Biochemist: The target is a molybdenum cofactor carrier from Bacteroidota, with this sequence: MHIPKQIISGGQTGVDRGALLAAKELGISIGGWCSPNREAEDGKIPLEFDLKESPYERSNAASHVARSLRTEWNVRDSDATLILMPETHHLDPGTKWTIDCCIAMNKAYLICDPHEKESKYNIQNWLKEHGPSILNVAGPSESNAPGIQNATKELLKLILSE

The starting minibinder is: RKIKSITKKRKPFYSDDGGAVFYFLGLAVFDEGEDGLLTQSFSEDIKGWTEEEILEKMDEYQEVFEEKLEEVVEKLLSR

Backbone model:
Amino acid sequence: MHIPKQIISGGQTGVDRGALLAAKELGISIGGWCSPNREAEDGKIPLEFDLKESPYERSNAASHVARSLRTEWNVRDSDATLILMPETHHLDPGTKWTIDCCIAMNKAYLICDPHEKESKYNIQNWLKEHGPSILNVAGPSESNAPGIQNATKELLKLILSE
Amino acid sequence: RKIKSITKKRKPFYSDDGGAVFYFLGLAVFDEGEDGLLTQSFSEDIKGWTEEEILEKMDEYQEVFEEKLEEVVEKLLSR
């Protein structure tokens, strides 16, 4: 079983926050780039999450996508990206940008539904195969996929507590 | 001995901007040795596409993915 040395995300509600919560409970180092002024849809990201603010909200390569700069930089600054979203989720612009960044930078990524039984096994095998030291975790916000934050947290606690 | 399986995600992920991501995941499981996992995605601008065109592209990409997965399996068996 491979366990990353660090989990990073953008600190948004949903998948981002679920990943940081799981990592903190397990004592795994956290980090990542968040939006300027630490903004998330539930207010300011708590300071206990040791995230760095990107200098701008949007990437020039995706100026139409909210929070696209910190999203791009989290892909850039990780060894691999785990994308968690419900199978039925319509692909939101932020999650699509994450995928586009992974493709453009030729970085490994995996897309799983945290509610599916097979996801634990697929993620464990993927982590073993790629061995990322810094793992970026991405996916929709809680408002875009209600319930996804707790599902992400519980899945990652299960996977990474070995 | 080997056991090959493909996790089927045949539906594309549709985006609001008229794009789609065709994502494939395949897992090769063996009695002994390491399992192999292959993922691949294909992005398309599908504005104006018919359902038939989307299904045809999905089938085309499935074939491309399956060919690559077979290469991975052959590599793993040859180690």

Structural biologist: All structures and binding outcomes here are computed, so they are plausible guesses rather than measurements.

Biochemist: With the start as our reference, what happens to binding if the binder gets D17N?

Structural biologist: It is predicted to weaken. Loop residue D17 only grazes the target's K96, and the variant has no reliable placement. Losing a negative charge near that lysine may be the cost.

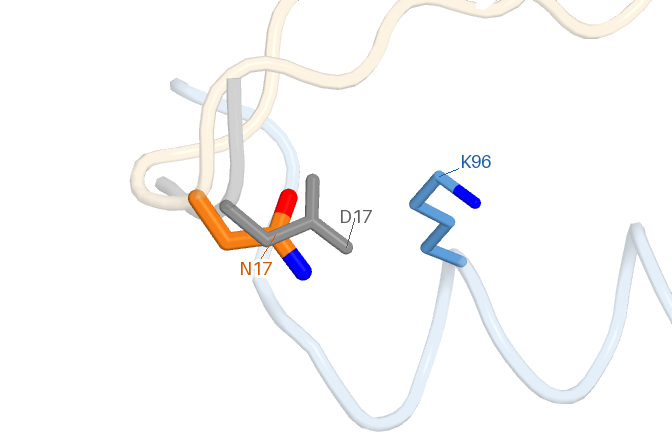
D17N beside target K96, with the old side chain gray, the new one orange and target residues blue. Each close-up shows one of several predicted models, with close polar atoms joined by dashes; the discussion ignores those that don't recur across predictions.

Biochemist: Would F13V, D16T and D35S together help or hurt?

Structural biologist: Hurt, by the prediction. In the reference, F13 rests against target M85, L91 and I111, while D16 and D35 hydrogen-bond to target H90 and Y121, respectively. All these contacts could suffer, but the variant's position is uncertain and I can't single out one edit.

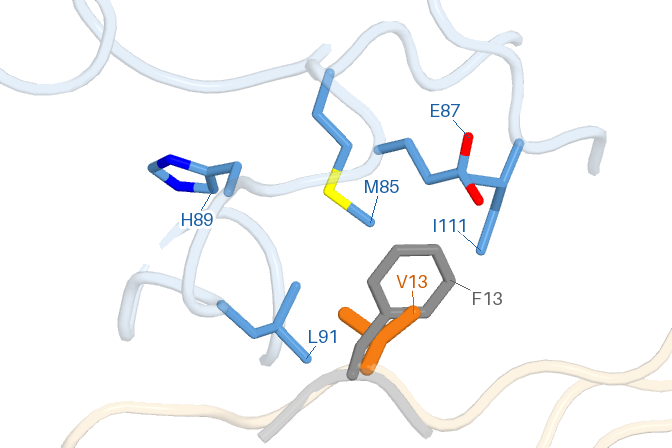
F13V overlaid on the reference pose, among target M85, L91 and I111.

Biochemist: Suppose D35R and S41Y are present. Is this a poorer binder?

Structural biologist: Yes, it is expected to be. D35 and S41, on the binder's third strand, hydrogen-bond to target Y121 and Y109. Much larger side chains may not fit those arrangements, though no dependable complex emerges to show it.

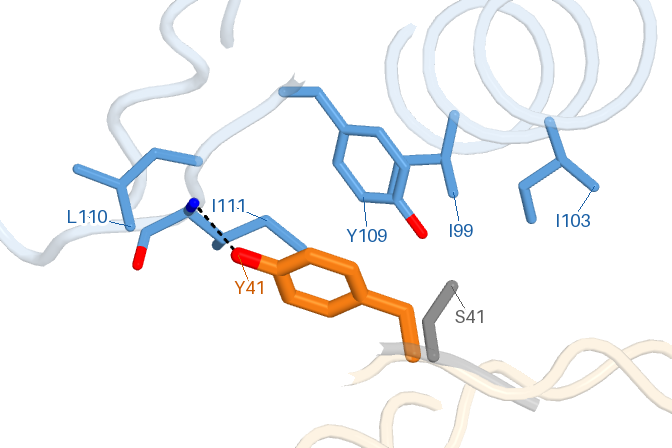
S41Y with target I99, I103 and Y109.

Biochemist: Is F13V with T39M bad news for binding?

Structural biologist: Yes, the predicted news is bad. Valine offers the target's M85, L91 and I111 less surface than phenylalanine, and methionine lacks the hydroxyl T39 offers the backbone of target Y109. Either could matter; the new contacts are unresolved.

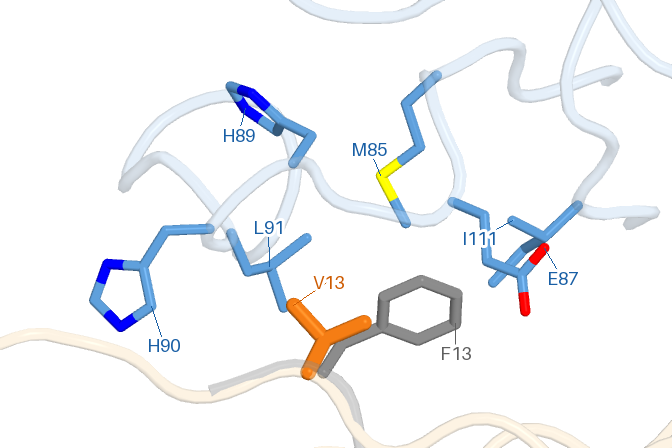
F13V superimposed on the reference, near target M85, H90, L91 and I111.

Biochemist: Does L25Q strengthen binding?

Structural biologist: No, predicted binding stays about the same, so the reference stands. On the second strand, L25 just brushes target L110 and N122; glutamine does likewise and also skims I111. Binder L37 loses its contact with target W126, but position 25 itself seems peripheral.

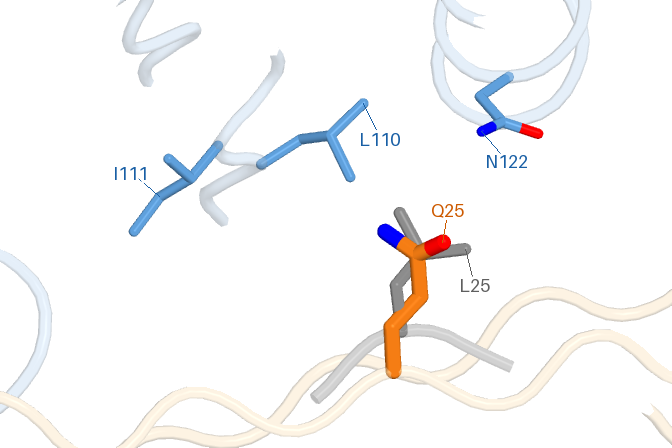
L25Q beside target L110, I111 and N122.

Biochemist: Does D16N with D17W sacrifice binding strength?

Structural biologist: Yes, computed strength falls. Binder D16 lies against target H90 and hydrogen-bonds to it, with D17 near target K96. Removing both charges and adding a bulky ring may unsettle this loop, but the variant can't be placed with confidence.

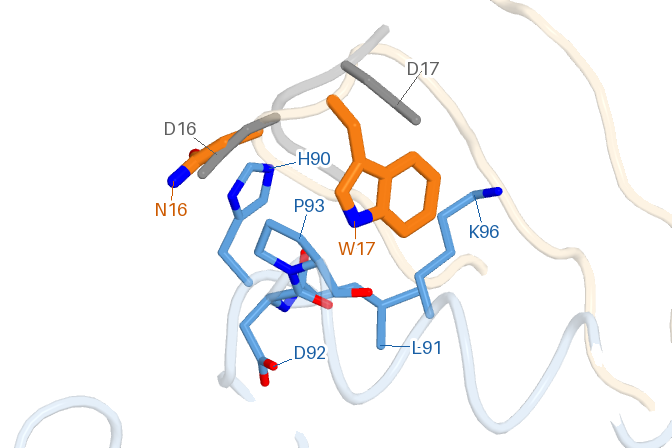
D16N and D17W on the reference pose, near target H90, D92 and K96.

Biochemist: What happens if we go with S43F?

Structural biologist: Modelled binding gets weaker. Third-strand S43 lightly touches D100 and I103 on a target helix. There may be too little room for a ring, though no trustworthy pose confirms that.

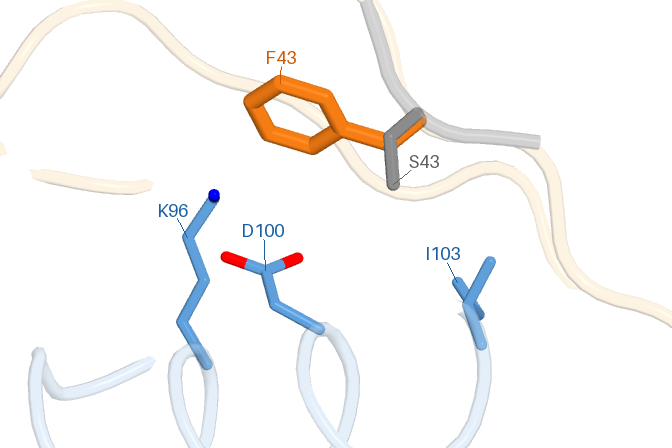
S43F overlaid on the reference, facing target K96, D100 and I103.

Biochemist: Would S15A, G36S and S41A help or hurt?

Structural biologist: They are predicted to help greatly, and this becomes the reference. Binder A15 sits against target K96, as serine does. S36 hydrogen-bonds to target E129, which glycine hardly reaches. A41 trades a side-chain hydrogen bond to target Y109 for a backbone one and nestles against I103 and Y109, a patch that plausibly suits a methyl group. Binder L37 loses contact with target W126. The credit belongs to the edits as a set.

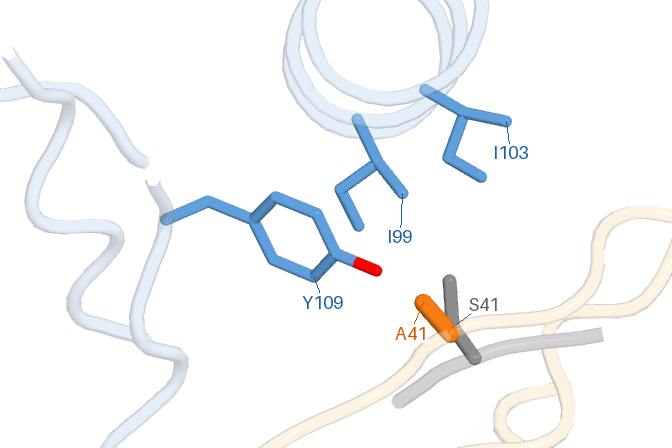
S41A among target I99, I103 and Y109.

Biochemist: Suppose we add T39S. Does the binder become poorer?

Structural biologist: Yes, far poorer in the prediction. T39 hydrogen-bonds to the backbone of target Y109, whereas serine merely skims Y109 and L110. Binder A15, D35 and S36 also lose their contacts with target K96, Y121 and E129. In this background, threonine's branched side chain may steady the strand.

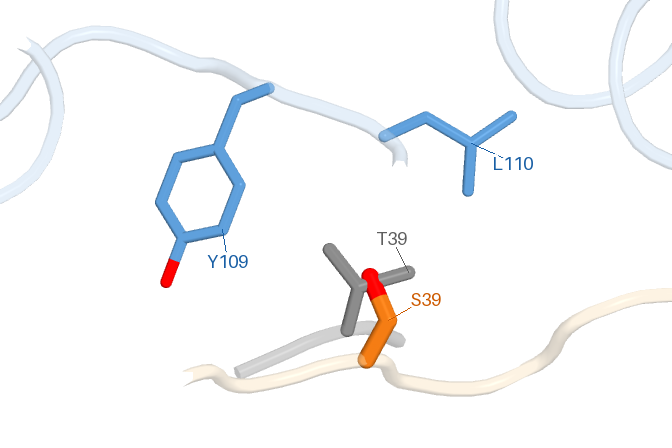
T39S next to target Y109 and L110.

Biochemist: Are Y23V, L27F and E34W bad news?

Structural biologist: Yes, very bad for predicted binding, with no credible pose. Second-strand Y23 lies against target Y109 and I111 and hydrogen-bonds to the I111 backbone; valine has neither the reach nor the hydroxyl. L27 touches target Y121 and E34 has no steady partner, so I suspect Y23V, although this round doesn't isolate it.

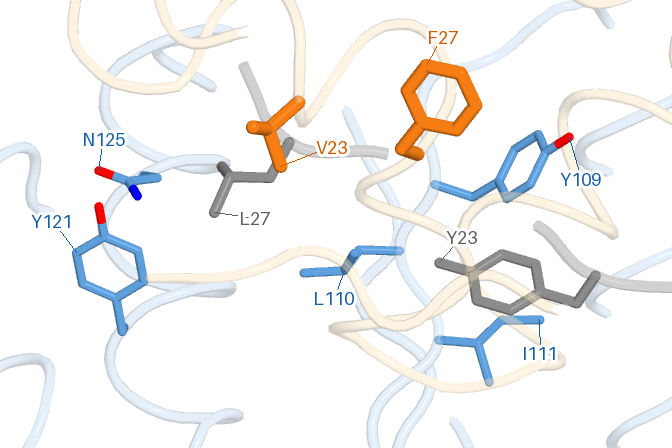
Y23V and L27F on the reference pose, with target Y109, I111 and Y121.

Biochemist: Does V21I strengthen binding?

Structural biologist: Yes, the computed gain is large, and the edit joins the reference. On the second strand, V21 meets target L91 and I99. Isoleucine keeps both and also reaches K96. Its extra carbon probably fills a hydrophobic gap while retaining the branching that suits a strand.

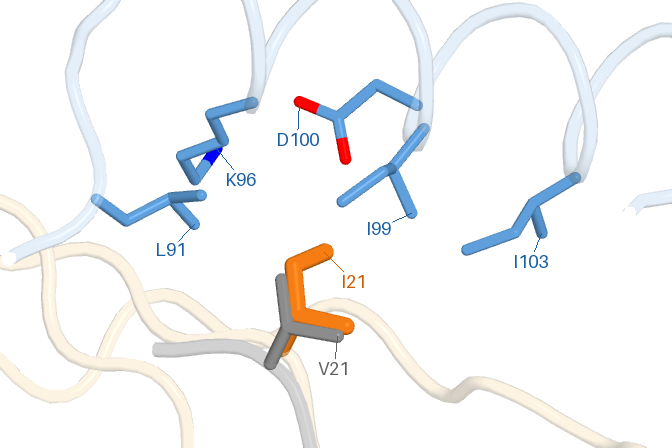
V21I among target L91, K96 and I99.

Biochemist: Do S36A and V73I sacrifice strength?

Structural biologist: Yes, predicted strength drops. Alanine loses S36's hydrogen bond to target E129, and binder I21 loses touch with target K96. Position 73, in the binder's helix, makes no consistent target contact either way, so the missing hydroxyl is the likelier cause.

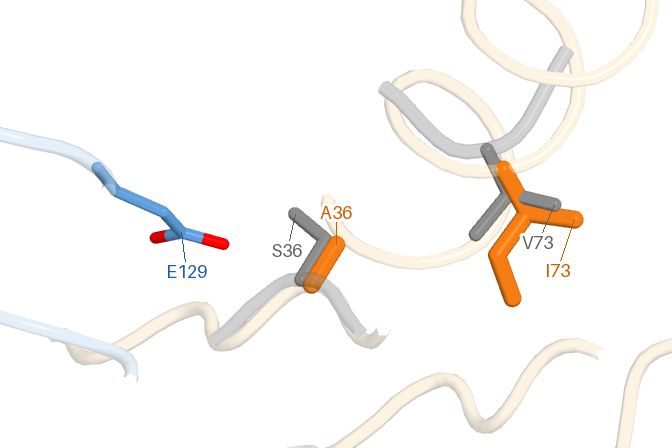
S36A and V73I, shown with target E129.

Biochemist: What happens with D17T, Y23W and E34L?

Structural biologist: Binding is expected to get much weaker. Binder D17 only brushes target H64, but Y23 bonds to the target's I111 backbone, and E34 now forms a salt bridge with target K128. The edits remove that hydroxyl and that charge. Either loss could matter, as the variant's placement is unclear.

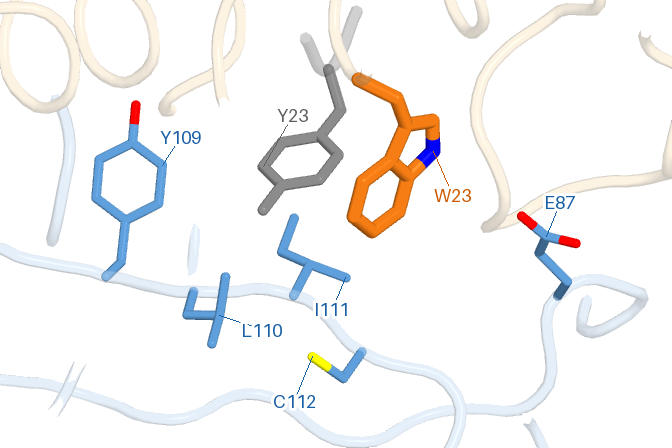
Y23W superimposed on the reference, near target Y109, L110 and I111.

Biochemist: Would F13Y, Y23M and L27V help or hurt?

Structural biologist: Hurt badly, as modelled. Y13 keeps target M85 and L91 but loses I111. M23 still touches target I111, without the hydrogen bond or the Y109 contact, and V27 loses a faint touch on target N122. Binder T39 gains target L110 but drops its Y109 bond, while binder I21 and A41 lose target K96 and I103. The original rings may help seat the whole sheet.

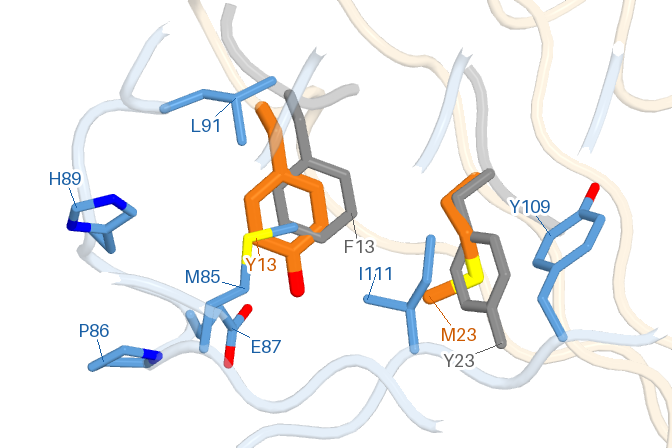
F13Y and Y23M with target M85, L91, Y109 and I111.

Biochemist: Suppose D35T and T39S come together. Is the binder poorer?

Structural biologist: No, it is predicted to be better, and both edits enter the reference. D35 scarcely reaches target N125, whereas T35 leans on it and makes a hydrogen bond. S39 keeps the bond to the target's Y109 backbone and adds contact with L110. Since T39S alone fares badly in the earlier background, its effect seems to depend on context, perhaps on binder T35 or I21.

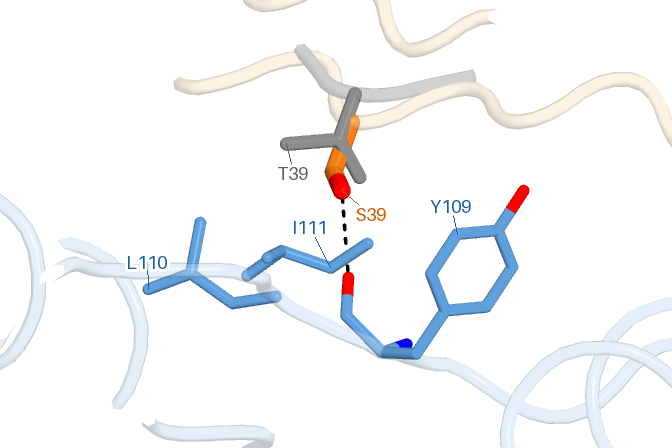
T39S alongside target Y109, L110 and I111.

Biochemist: Is F13L with L37F bad news?

Structural biologist: Yes, computed binding is weaker. L13 only grazes target L91 and I111, suggesting an underfilled patch. F37 keeps target N122 and W126 and adds L110, but loses its backbone bond to target E129. Binder A15 regains target K96, yet binder K11, I21 and S36 lose contacts with target E87, K96 and E129.

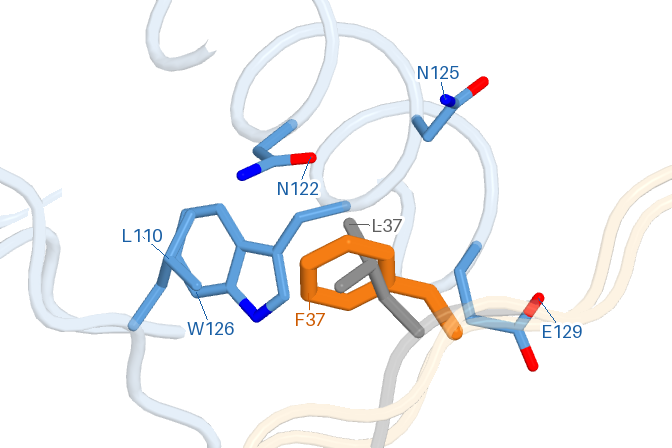
L37F among target L110, N122, W126 and E129.

Biochemist: Do L25T and T35E strengthen binding?

Structural biologist: No, predicted binding gets far weaker. Binder L25 makes only light contact, while T35 fits against target N125. Glutamate may be too long there, but with no reliable pose the contacts can't explain the drop.

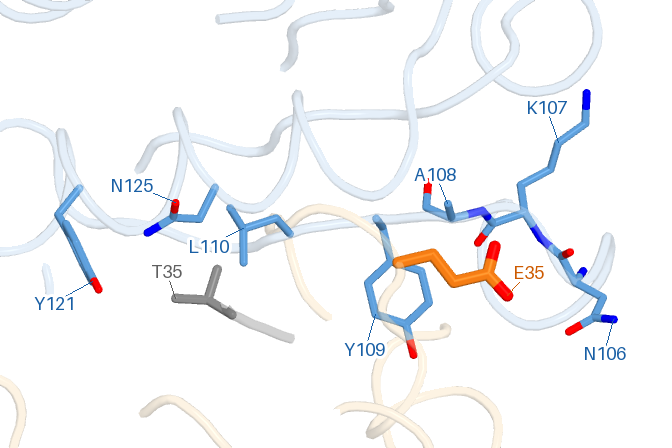
T35E on the reference pose, with target residues including Y121 and N125.

Biochemist: Which design comes out best overall?

Structural biologist: The one carrying S15A, V21I, D35T, G36S, T39S and S41A. It is predicted to bind far better than the start, with a confidently modelled interface: RKIKSITKKRKPFYADDGGAIFYFLGLAVFDEGETSLLSQAFSEDIKGWTEEEILEKMDEYQEVFEEKLEEVVEKLLSR

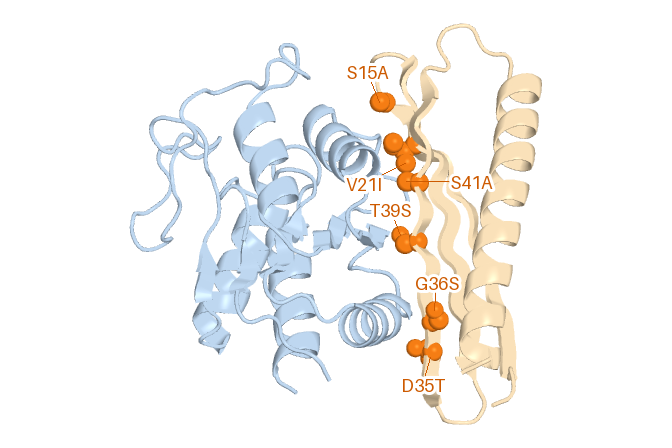
The final complex, with the target pale blue, the binder pale orange and side chains that differ from the start as orange spheres.

Biochemist: What does this target want from a binder?

Structural biologist: The predictions favor a sheet with closely fitted hydrophobic side chains: phenylalanine at binder 13 for target M85, L91 and I111; isoleucine at 21 for target L91, K96 and I99; leucine at 37 for target N122 and W126; and a small alanine at 41 for target I103 and Y109. Tyrosine at 23 gives target I111 both a ring and a hydrogen bond.

Around these, they favor short polar residues, with binder D16, T35, S36, S39 and S43 bonding to target H90, N125, E129, the Y109 backbone and D100, respectively. Binder Y14 pairs backbones with target L91, while binder K9 and K11 reach target E116 and E87.

They disfavor bulk at binder 43 and losing the loop's negative charge. Every variant replacing F13 or Y23 also fares worse, though always alongside other edits. Serine at 39 is favored only in a setting where its hydrogen bond to the target's backbone survives.